User: The target is the restriction endonuclease type IV Mrr domain-containing protein from Bythopirellula polymerisocia.

Target sequence: MNGGYIHDRNILDPLVHAFQETGAKVQLQSRSHSAGHIGYCDLTARFPDGLFVAVEIEMTTRRIANDIQKAIDLGADELWVVVPNQKVLRASRQRLQQLAPGPDVPVFILTLPQALKRVSDCIPLL

Starting minibinder: MIRIRIIPEDENRIIAIAELKDREFIWVLRRRGGRFRFVRFLNNRYIVDEDDEFYRQYRYARRILRRLIRNFKSKDGSYEIKQ

The two are predicted to dock like this:
């Protein structure tokens, strides 16, 4: 996991709070194991209906492929890559489009406001 | 209305296709611990991060498929589900 104080306080903490408000079980710095390497995901959220989301906070595009592999290793149903602004969002989308074949897990590139809105969409209707 | 097609590739791996009116979602599932689990999303990349309507349809399709697979024991391969 990479990130400075602003990464952890300005993006991670609001996300943790939002997920917890929905009743999800949140785990910080979730351990993943990939071939020859142990990595950590910034957070995971498990919803009561069984949806399992891995979340990575990224200030650049350089780690997106690694983030995807970590989400796969964790068995996540979705990977959310939360970015600080529209510039990084657009660059991250371009990076994701360059991966071939496409990712094995659904990947959502979101700013913090978008991620917070989407957390409410994860609440099961049943 | 949603149509679900389940195409077995081997005894531990299936391809599931969920068709809605204006788009489709395609997953690979593998049997692990006696249950099929979603392991790969085969749609045309990841356009899902651009559209709230796409995400709602994706979640709906995934929820229906998950319910079907959990309660479903079949070796026939293909099914249509109308709701």
């Amino acid at each position: 996991m990479n990130g400075g104080y602003i990464h952890d306080r300005n993006i991670l903490d609001p996300l943790v709070h939002a997920f917890q408000e929905t009743g999800a079980k949140v785990q910080l710095q979730s351990r993943s194991h990939s071939a020859g390497h142990i990595g950590y995901c910034d957070l995971t959220a498990r919803f009561p209906d069984g949806l399992f989301v891995a979340v990575e906070i990224e200030m650049t595009t350089r780690r997106i492929a690694n983030d995807i592999q970590k989400a796969i290793d964790l068995g996540a149903d979705e990977l959310w890559v939360v970015v600080p602004n529209q510039k990084v969002l657009r660059a991250s989308r371009q990076r994701l489009q360059q991966l071939a074949p496409g990712p094995d897990v659904p990947v959502f590139i979101l700013t913090l406001p978008q991620a917070l809105k989407r957390v409410s969409d994860c609440i099961p209707l049943l | 209305m949603i149509r679900i097609r389940i195409i077995p590739e081997d005894e531990n791996r299936i391809i599931a296709i969920a068709e809605l009116k204006d788009r489709e979602f395609i997953w690979v599932l593998r049997r692990r611990g006696g249950r099929f689990r979603f392991v790969r999303f085969l749609n045309n990349r990841y356009i899902v991060d651009e559209d709230d309507e796409f995400y709602r349809q994706y979640r709906y399709a995934r929820r229906i498929l998950r319910r079907l697979i959990r309660n479903f024991k079949s070796k026939d391969g293909s099914y249509e589900i109308k709701q």

Model: Every structure here, and every verdict on whether a change helps, harms or preserves binding, is computed rather than measured.

User: How is binding affected by changing the binder's tyrosine 55 to methionine?

Model: Very negatively, the predictions say. On the binder's helix, Tyr55 hydrogen-bonds to the target's Glu78 and rests against Phe108 and Arg118. With methionine, no reliable complex emerges, perhaps because a flexible chain cannot replace that broad, polar-tipped ring.

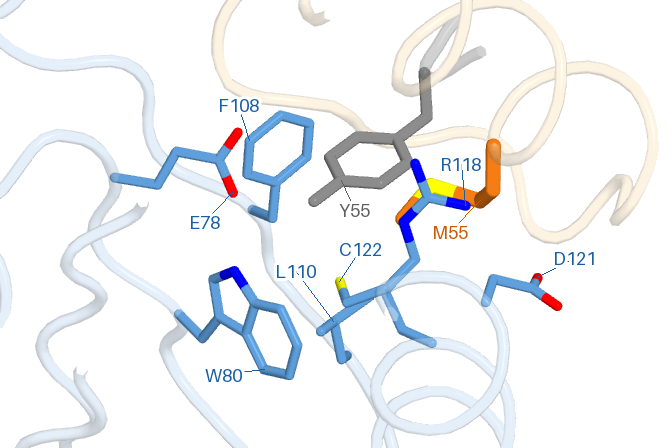
Tyrosine 55 to methionine near the target's Glu78, Phe108 and Arg118, with the old side chain gray, the new one orange and target residues blue. Only one of the repeated predictions is pictured each time, with dashes for its possible hydrogen bonds; a bond that most other predictions lack is treated as absent in the text.

User: Does binding rise with tyrosine 46 to threonine, glutamate 50 to methionine and arginine 59 to aspartate?

Model: No, predicted binding falls, and the binder's placement becomes uncertain. The parent's Glu50 and Arg59 form salt bridges with the target's Arg93 and Asp49, respectively, while its Tyr46 only grazes the target. Removing one charge and reversing the other plausibly hurts, though neither is isolated.

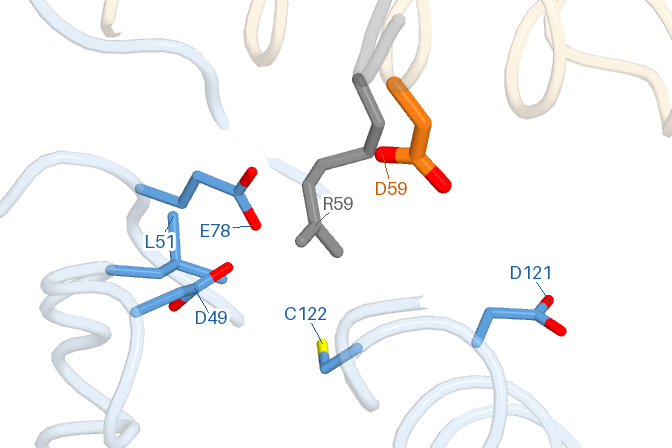
Arginine 59 to aspartate, overlaid on the parent's pose, near the target's Asp49 and Leu51.

User: How does a candidate with tyrosine 46 to phenylalanine, glutamate 50 to glutamine and tyrosine 55 to histidine rank?

Model: Below the parent in predicted binding, with no dependable pose. Glutamine lacks the charge to pair with the target's Arg93, and histidine offers Phe108 a smaller ring. Any of the changes could contribute.

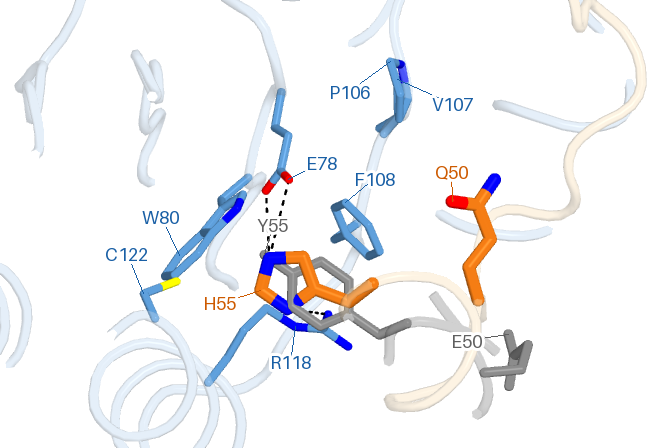
Tyrosine 55 to histidine and glutamate 50 to glutamine, with the target's Glu78, Phe108 and Arg118.

User: Would valine 39 to isoleucine make any difference?

Model: Essentially none is predicted. Either side chain on this binder strand only brushes the target's Asp104, so the extra carbon seems to have little to do. The parent stays.

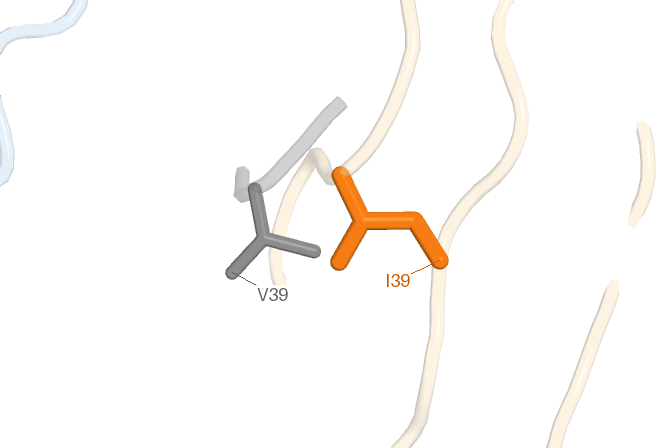
Valine 39 to isoleucine, with no target residue close enough to draw.

User: True or false: arginine 40 to glutamine, tyrosine 58 to proline and arginine 59 to lysine together favor binding.

Model: False; they are predicted to disfavor it strongly, leaving no trustworthy pose. The parent's Arg40 pairs with the target's Asp104, and its Tyr58 hydrogen-bonds to Glu78 while lying against Pro106 and Phe108. Glutamine drops a charge, and proline removes the ring and may distort the helix. Lysine keeps its charge, but the effects cannot be separated.

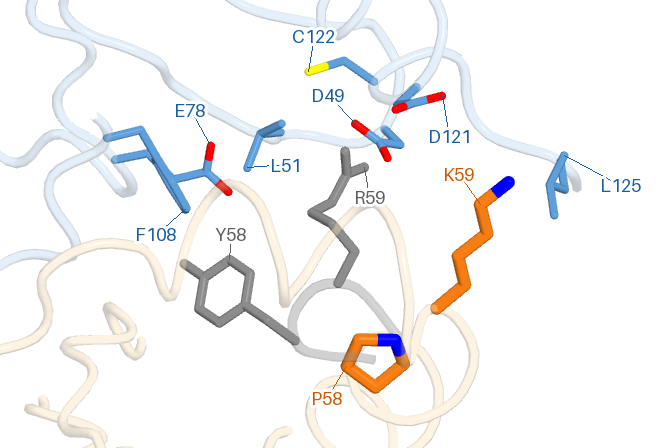
Arginine 59 to lysine and tyrosine 58 to proline, overlaid on the parent's pose, near the target's Asp49, Glu78 and Phe108.

User: Do glycine 33 to asparagine, tyrosine 46 to leucine and aspartate 49 to glutamate make a weaker binder?

Model: Not weaker, just about equivalent in the predictions. These binder loop positions contribute little in this pose: 33 stays clear of the target, 46 loses a faint touch on Pro103, and 49 still only skims Arg93, now also Arg118. Nothing is carried forward.

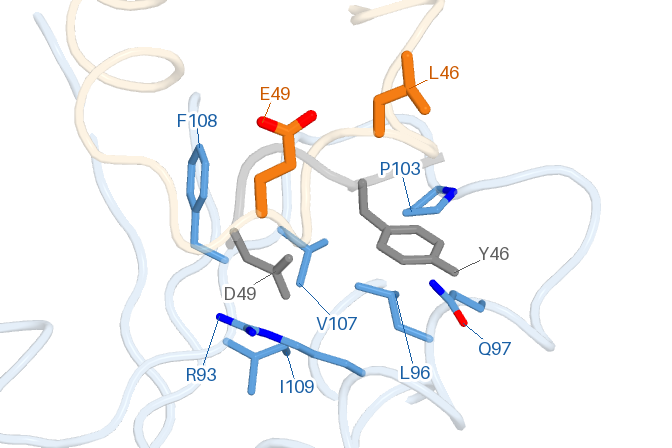
Aspartate 49 to glutamate and tyrosine 46 to leucine, with the target's Arg93 and Pro103.

User: How is binding affected by phenylalanine 38 to leucine, valine 48 to aspartate and aspartate 49 to isoleucine?

Model: Very positively, as modelled, and this becomes the parent. The binder shifts, and three barely engaged positions find partners. Leu38 meets the target's Asp77 and Val105, Asp48 forms a salt bridge with Arg93, and Ile49 nestles against Leu110, Gln114 and Arg118. The loop's charge and hydrophobic bulk now seem better matched to the target, though no single change can take the credit.

Elsewhere, the binder's Tyr46 reaches the target's Arg93, and its Phe41 settles against Asp104 and Val105. Its Asp52 loses a salt bridge with Lys117 but escapes the like-charged Asp121, and its Tyr55 gives up the hydrogen bond to Glu78.

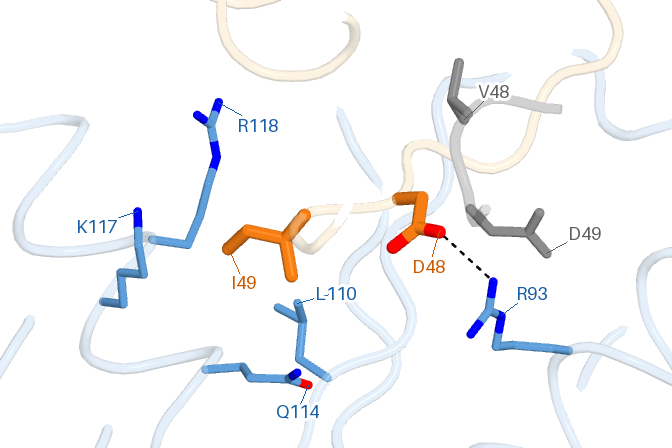
Aspartate 49 to isoleucine and valine 48 to aspartate, with the old binder overlaid on the new pose, near the target's Arg93, Leu110 and Arg118.

User: Does binding rise after isoleucine 47 to proline?

Model: No, it is predicted to fall sharply, with no settled pose. In the binder's loop, Ile47 makes a backbone hydrogen bond with the target's Val107 and leans on Phe108. Proline changes the side chain's shape and lacks a backbone NH, and either could matter.

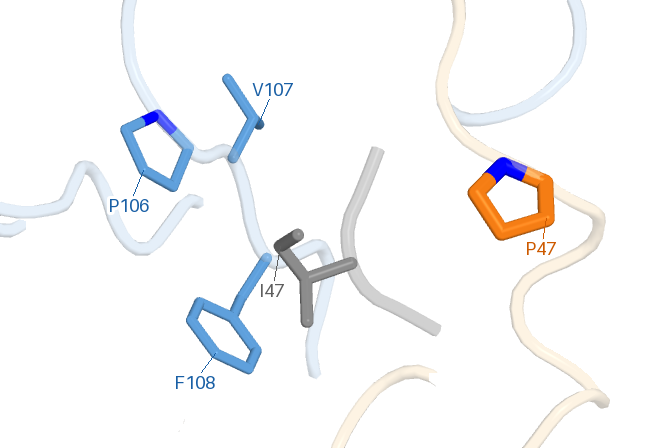
Isoleucine 47 to proline, overlaid on the parent's pose, beside the target's Val107 and Phe108.

User: Where does a candidate with tyrosine 46 to leucine, isoleucine 49 to valine and glutamate 50 to leucine rank?

Model: Far below the parent in predicted binding, and it cannot be placed reliably. The binder's Tyr46 now lies against the target's Arg93 and Leu96, so leucine, tolerated earlier, may cost more here. Valine offers Leu110 less bulk, and leucine at 50 cannot hydrogen-bond to Gln114. Their separate shares are unknown.

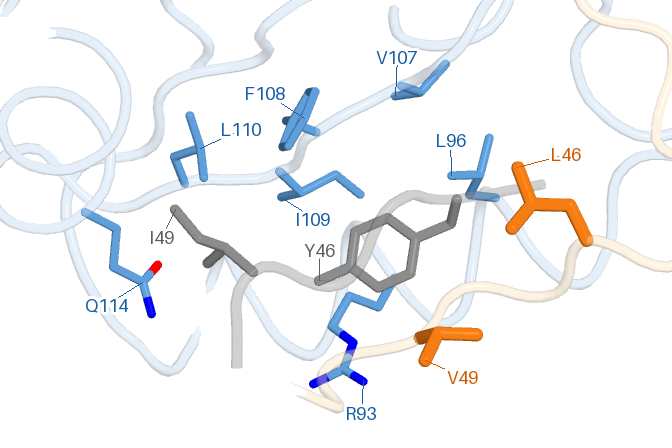
Tyrosine 46 to leucine and isoleucine 49 to valine, overlaid on the parent's pose, near the target's Arg93, Leu96 and Leu110.

User: Would arginine 45 to lysine, isoleucine 47 to leucine and serine 74 to threonine alter binding?

Model: Yes, it is expected to be much weaker, with no convincing complex. The parent's Arg45 hardly meets the target and its Ser74 has no steady contact. That casts suspicion on position 47, against the target's Phe108, without proving it.

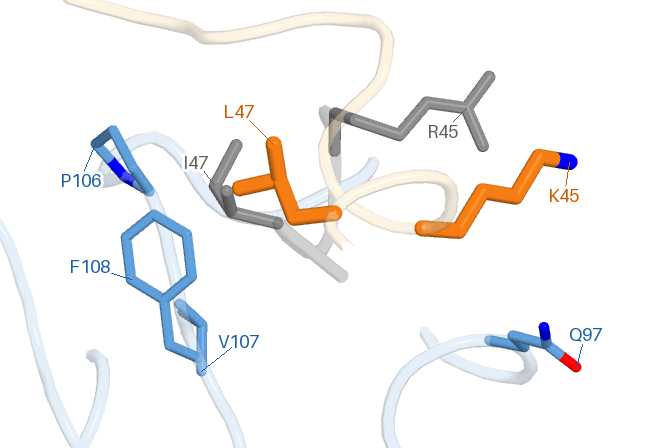
Isoleucine 47 to leucine and arginine 45 to lysine, with the target's Gln97, Val107 and Phe108.

User: True or false: leucine 38 to glutamate, arginine 45 to asparagine and arginine 62 to glutamine favor binding.

Model: False; predicted binding is about unchanged, so the parent stays. The binder's Asn45 gains hydrogen bonds to the target's backbone at Leu96 and Leu99, and its Gln62 trades a salt bridge with Asp77 for hydrogen bonds to Glu78 and Arg118. However, its Glu38 leaves Asp77 and Val105, and its Phe41 loses a backbone bond to Asp104. Gains and losses may cancel.

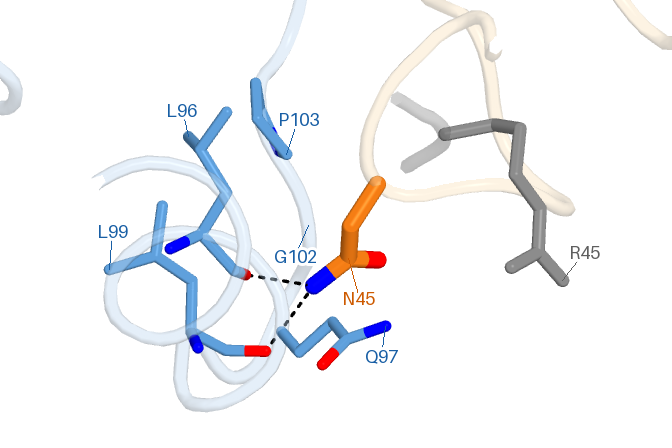
Arginine 45 to asparagine, with the target's Leu96, Gln97 and Leu99.

User: Does isoleucine 47 to leucine alone make a weaker binder?

Model: Yes, a far weaker one by prediction, with no reliable pose. This change is therefore enough to explain the earlier drop in the candidate containing it. Leucine can still make a backbone bond to the target's Val107, so isoleucine's branching close to the backbone probably matters, either for fitting Phe108 or for holding the loop's shape.

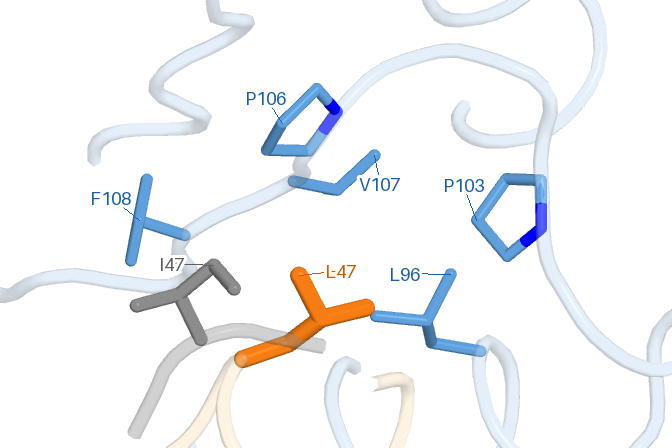
Isoleucine 47 to leucine beside the target's Pro106, Val107 and Phe108.

User: How is binding affected by arginine 59 to asparagine?

Model: Positively, in the predictions, and this becomes the parent. Since the pose shifted, the binder's Arg59 has rested on the target's Asp121, close to the positive Arg118. Neutral asparagine hydrogen-bonds to Arg118 instead, likely turning a repulsion into an attraction. The binder's Arg62 also switches its salt bridge from the target's Asp77 to Glu78 and contacts Leu51, though it moves near Arg118 itself.

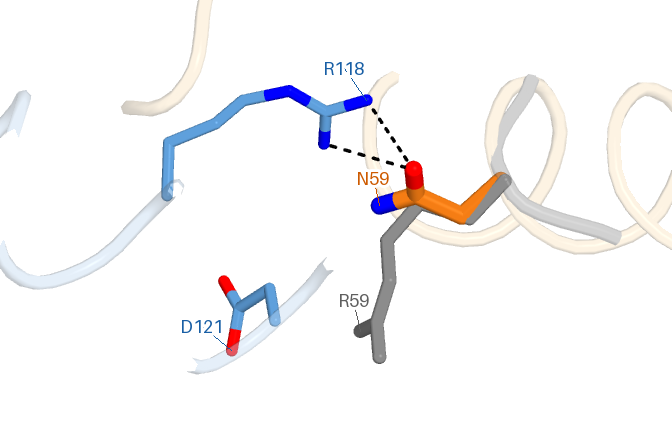
Arginine 59 to asparagine, with the target's Arg118 and Asp121.

User: Does binding rise after arginine 45 to lysine?

Model: No, predicted binding stays flat, and arginine remains. In this parent it lies against the target's Gln97 and hydrogen-bonds to the backbone of Leu99. Lysine, also long and positive, does both.

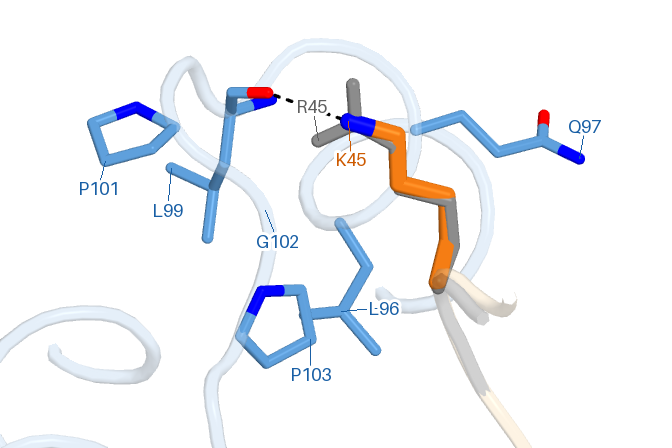
Arginine 45 to lysine, with the target's Gln97 and Leu99.

User: How does arginine 40 to lysine rank against the parent?

Model: Level in predicted binding, so it is not kept. Both side chains rest against the target's Asp104 and carry the same charge, which apparently suffices.

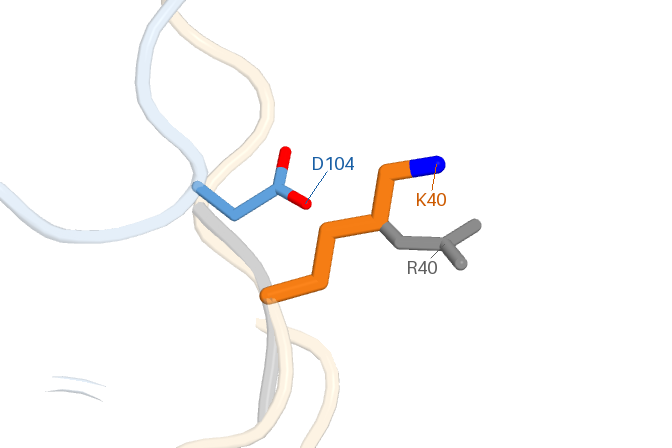
Arginine 40 to lysine beside the target's Asp104.

User: Would isoleucine 49 to leucine, glutamate 50 to histidine and tyrosine 58 to valine alter binding?

Model: Yes, the computed binding is far weaker and the pose uncertain. Leucine reshapes the contact with the target's Leu110, Gln114, Lys117 and Arg118. Histidine cannot keep glutamate's salt bridge to Arg93, and valine lacks the ring and hydroxyl that meet Phe108 and Glu78. Any of these could be responsible.

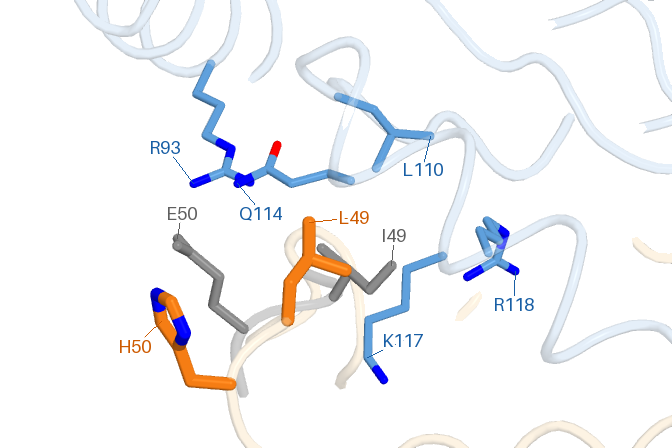
Isoleucine 49 to leucine and glutamate 50 to histidine, with the target's Arg93, Leu110 and Gln114.

User: True or false: leucine 38 to alanine, tyrosine 46 to aspartate and tyrosine 58 to arginine favor binding.

Model: False; they are predicted to disfavor it heavily, and no credible pose remains. Alanine offers less to the target's Val105, while charged side chains replace the rings against its Leu96 and Phe108. Lost hydrophobic contact is a plausible shared cause.

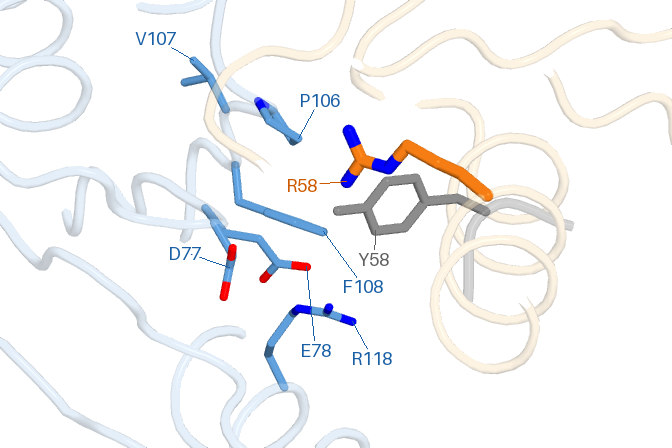
Tyrosine 58 to arginine, overlaid on the parent's pose, near the target's Glu78, Pro106 and Phe108.

User: Which design comes out best, and what does this target want?

Model: The best carries phenylalanine 38 to leucine, valine 48 to aspartate, aspartate 49 to isoleucine and arginine 59 to asparagine. It is predicted to bind far better than the start, with a confidently modelled interface.

Final sequence: MIRIRIIPEDENRIIAIAELKDREFIWVLRRRGGRFRLVRFLNNRYIDIEDDEFYRQYNYARRILRRLIRNFKSKDGSYEIKQ

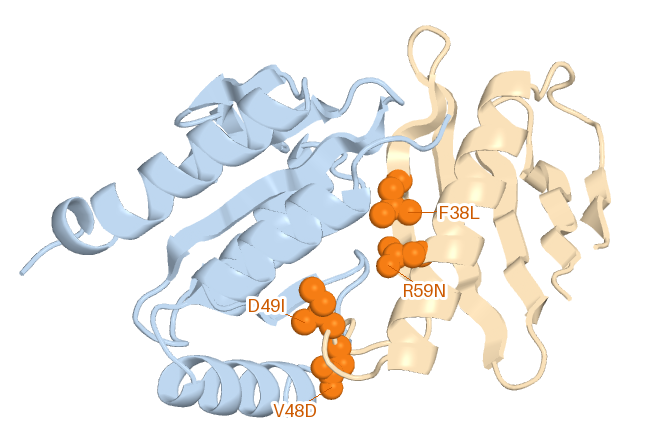
The whole final complex, with the target pale blue, the binder pale orange and side chains that differ from the start as orange spheres.

The predictions favor a binder that follows the target from Asp104 to Phe108, making backbone hydrogen bonds through Phe41 and Ile47 and covering Phe108 with Ile47, Tyr55 and Tyr58. The binder's Ile47 and Tyr55 have the clearest support, since single substitutions there fare very badly.

On evidence from combined changes, they also favor acidic residues at binder positions 48 and 50 for the target's Arg93, isoleucine at 49 against Leu110, and tyrosine at 46 and 58. A neutral hydrogen-bonding residue at 59 suits the target's Arg118, while 40 and 45 accept arginine or lysine.

They argue against a positive charge at binder position 59 in this pose, against removing the interface tyrosines' rings, and against proline or even leucine at 47.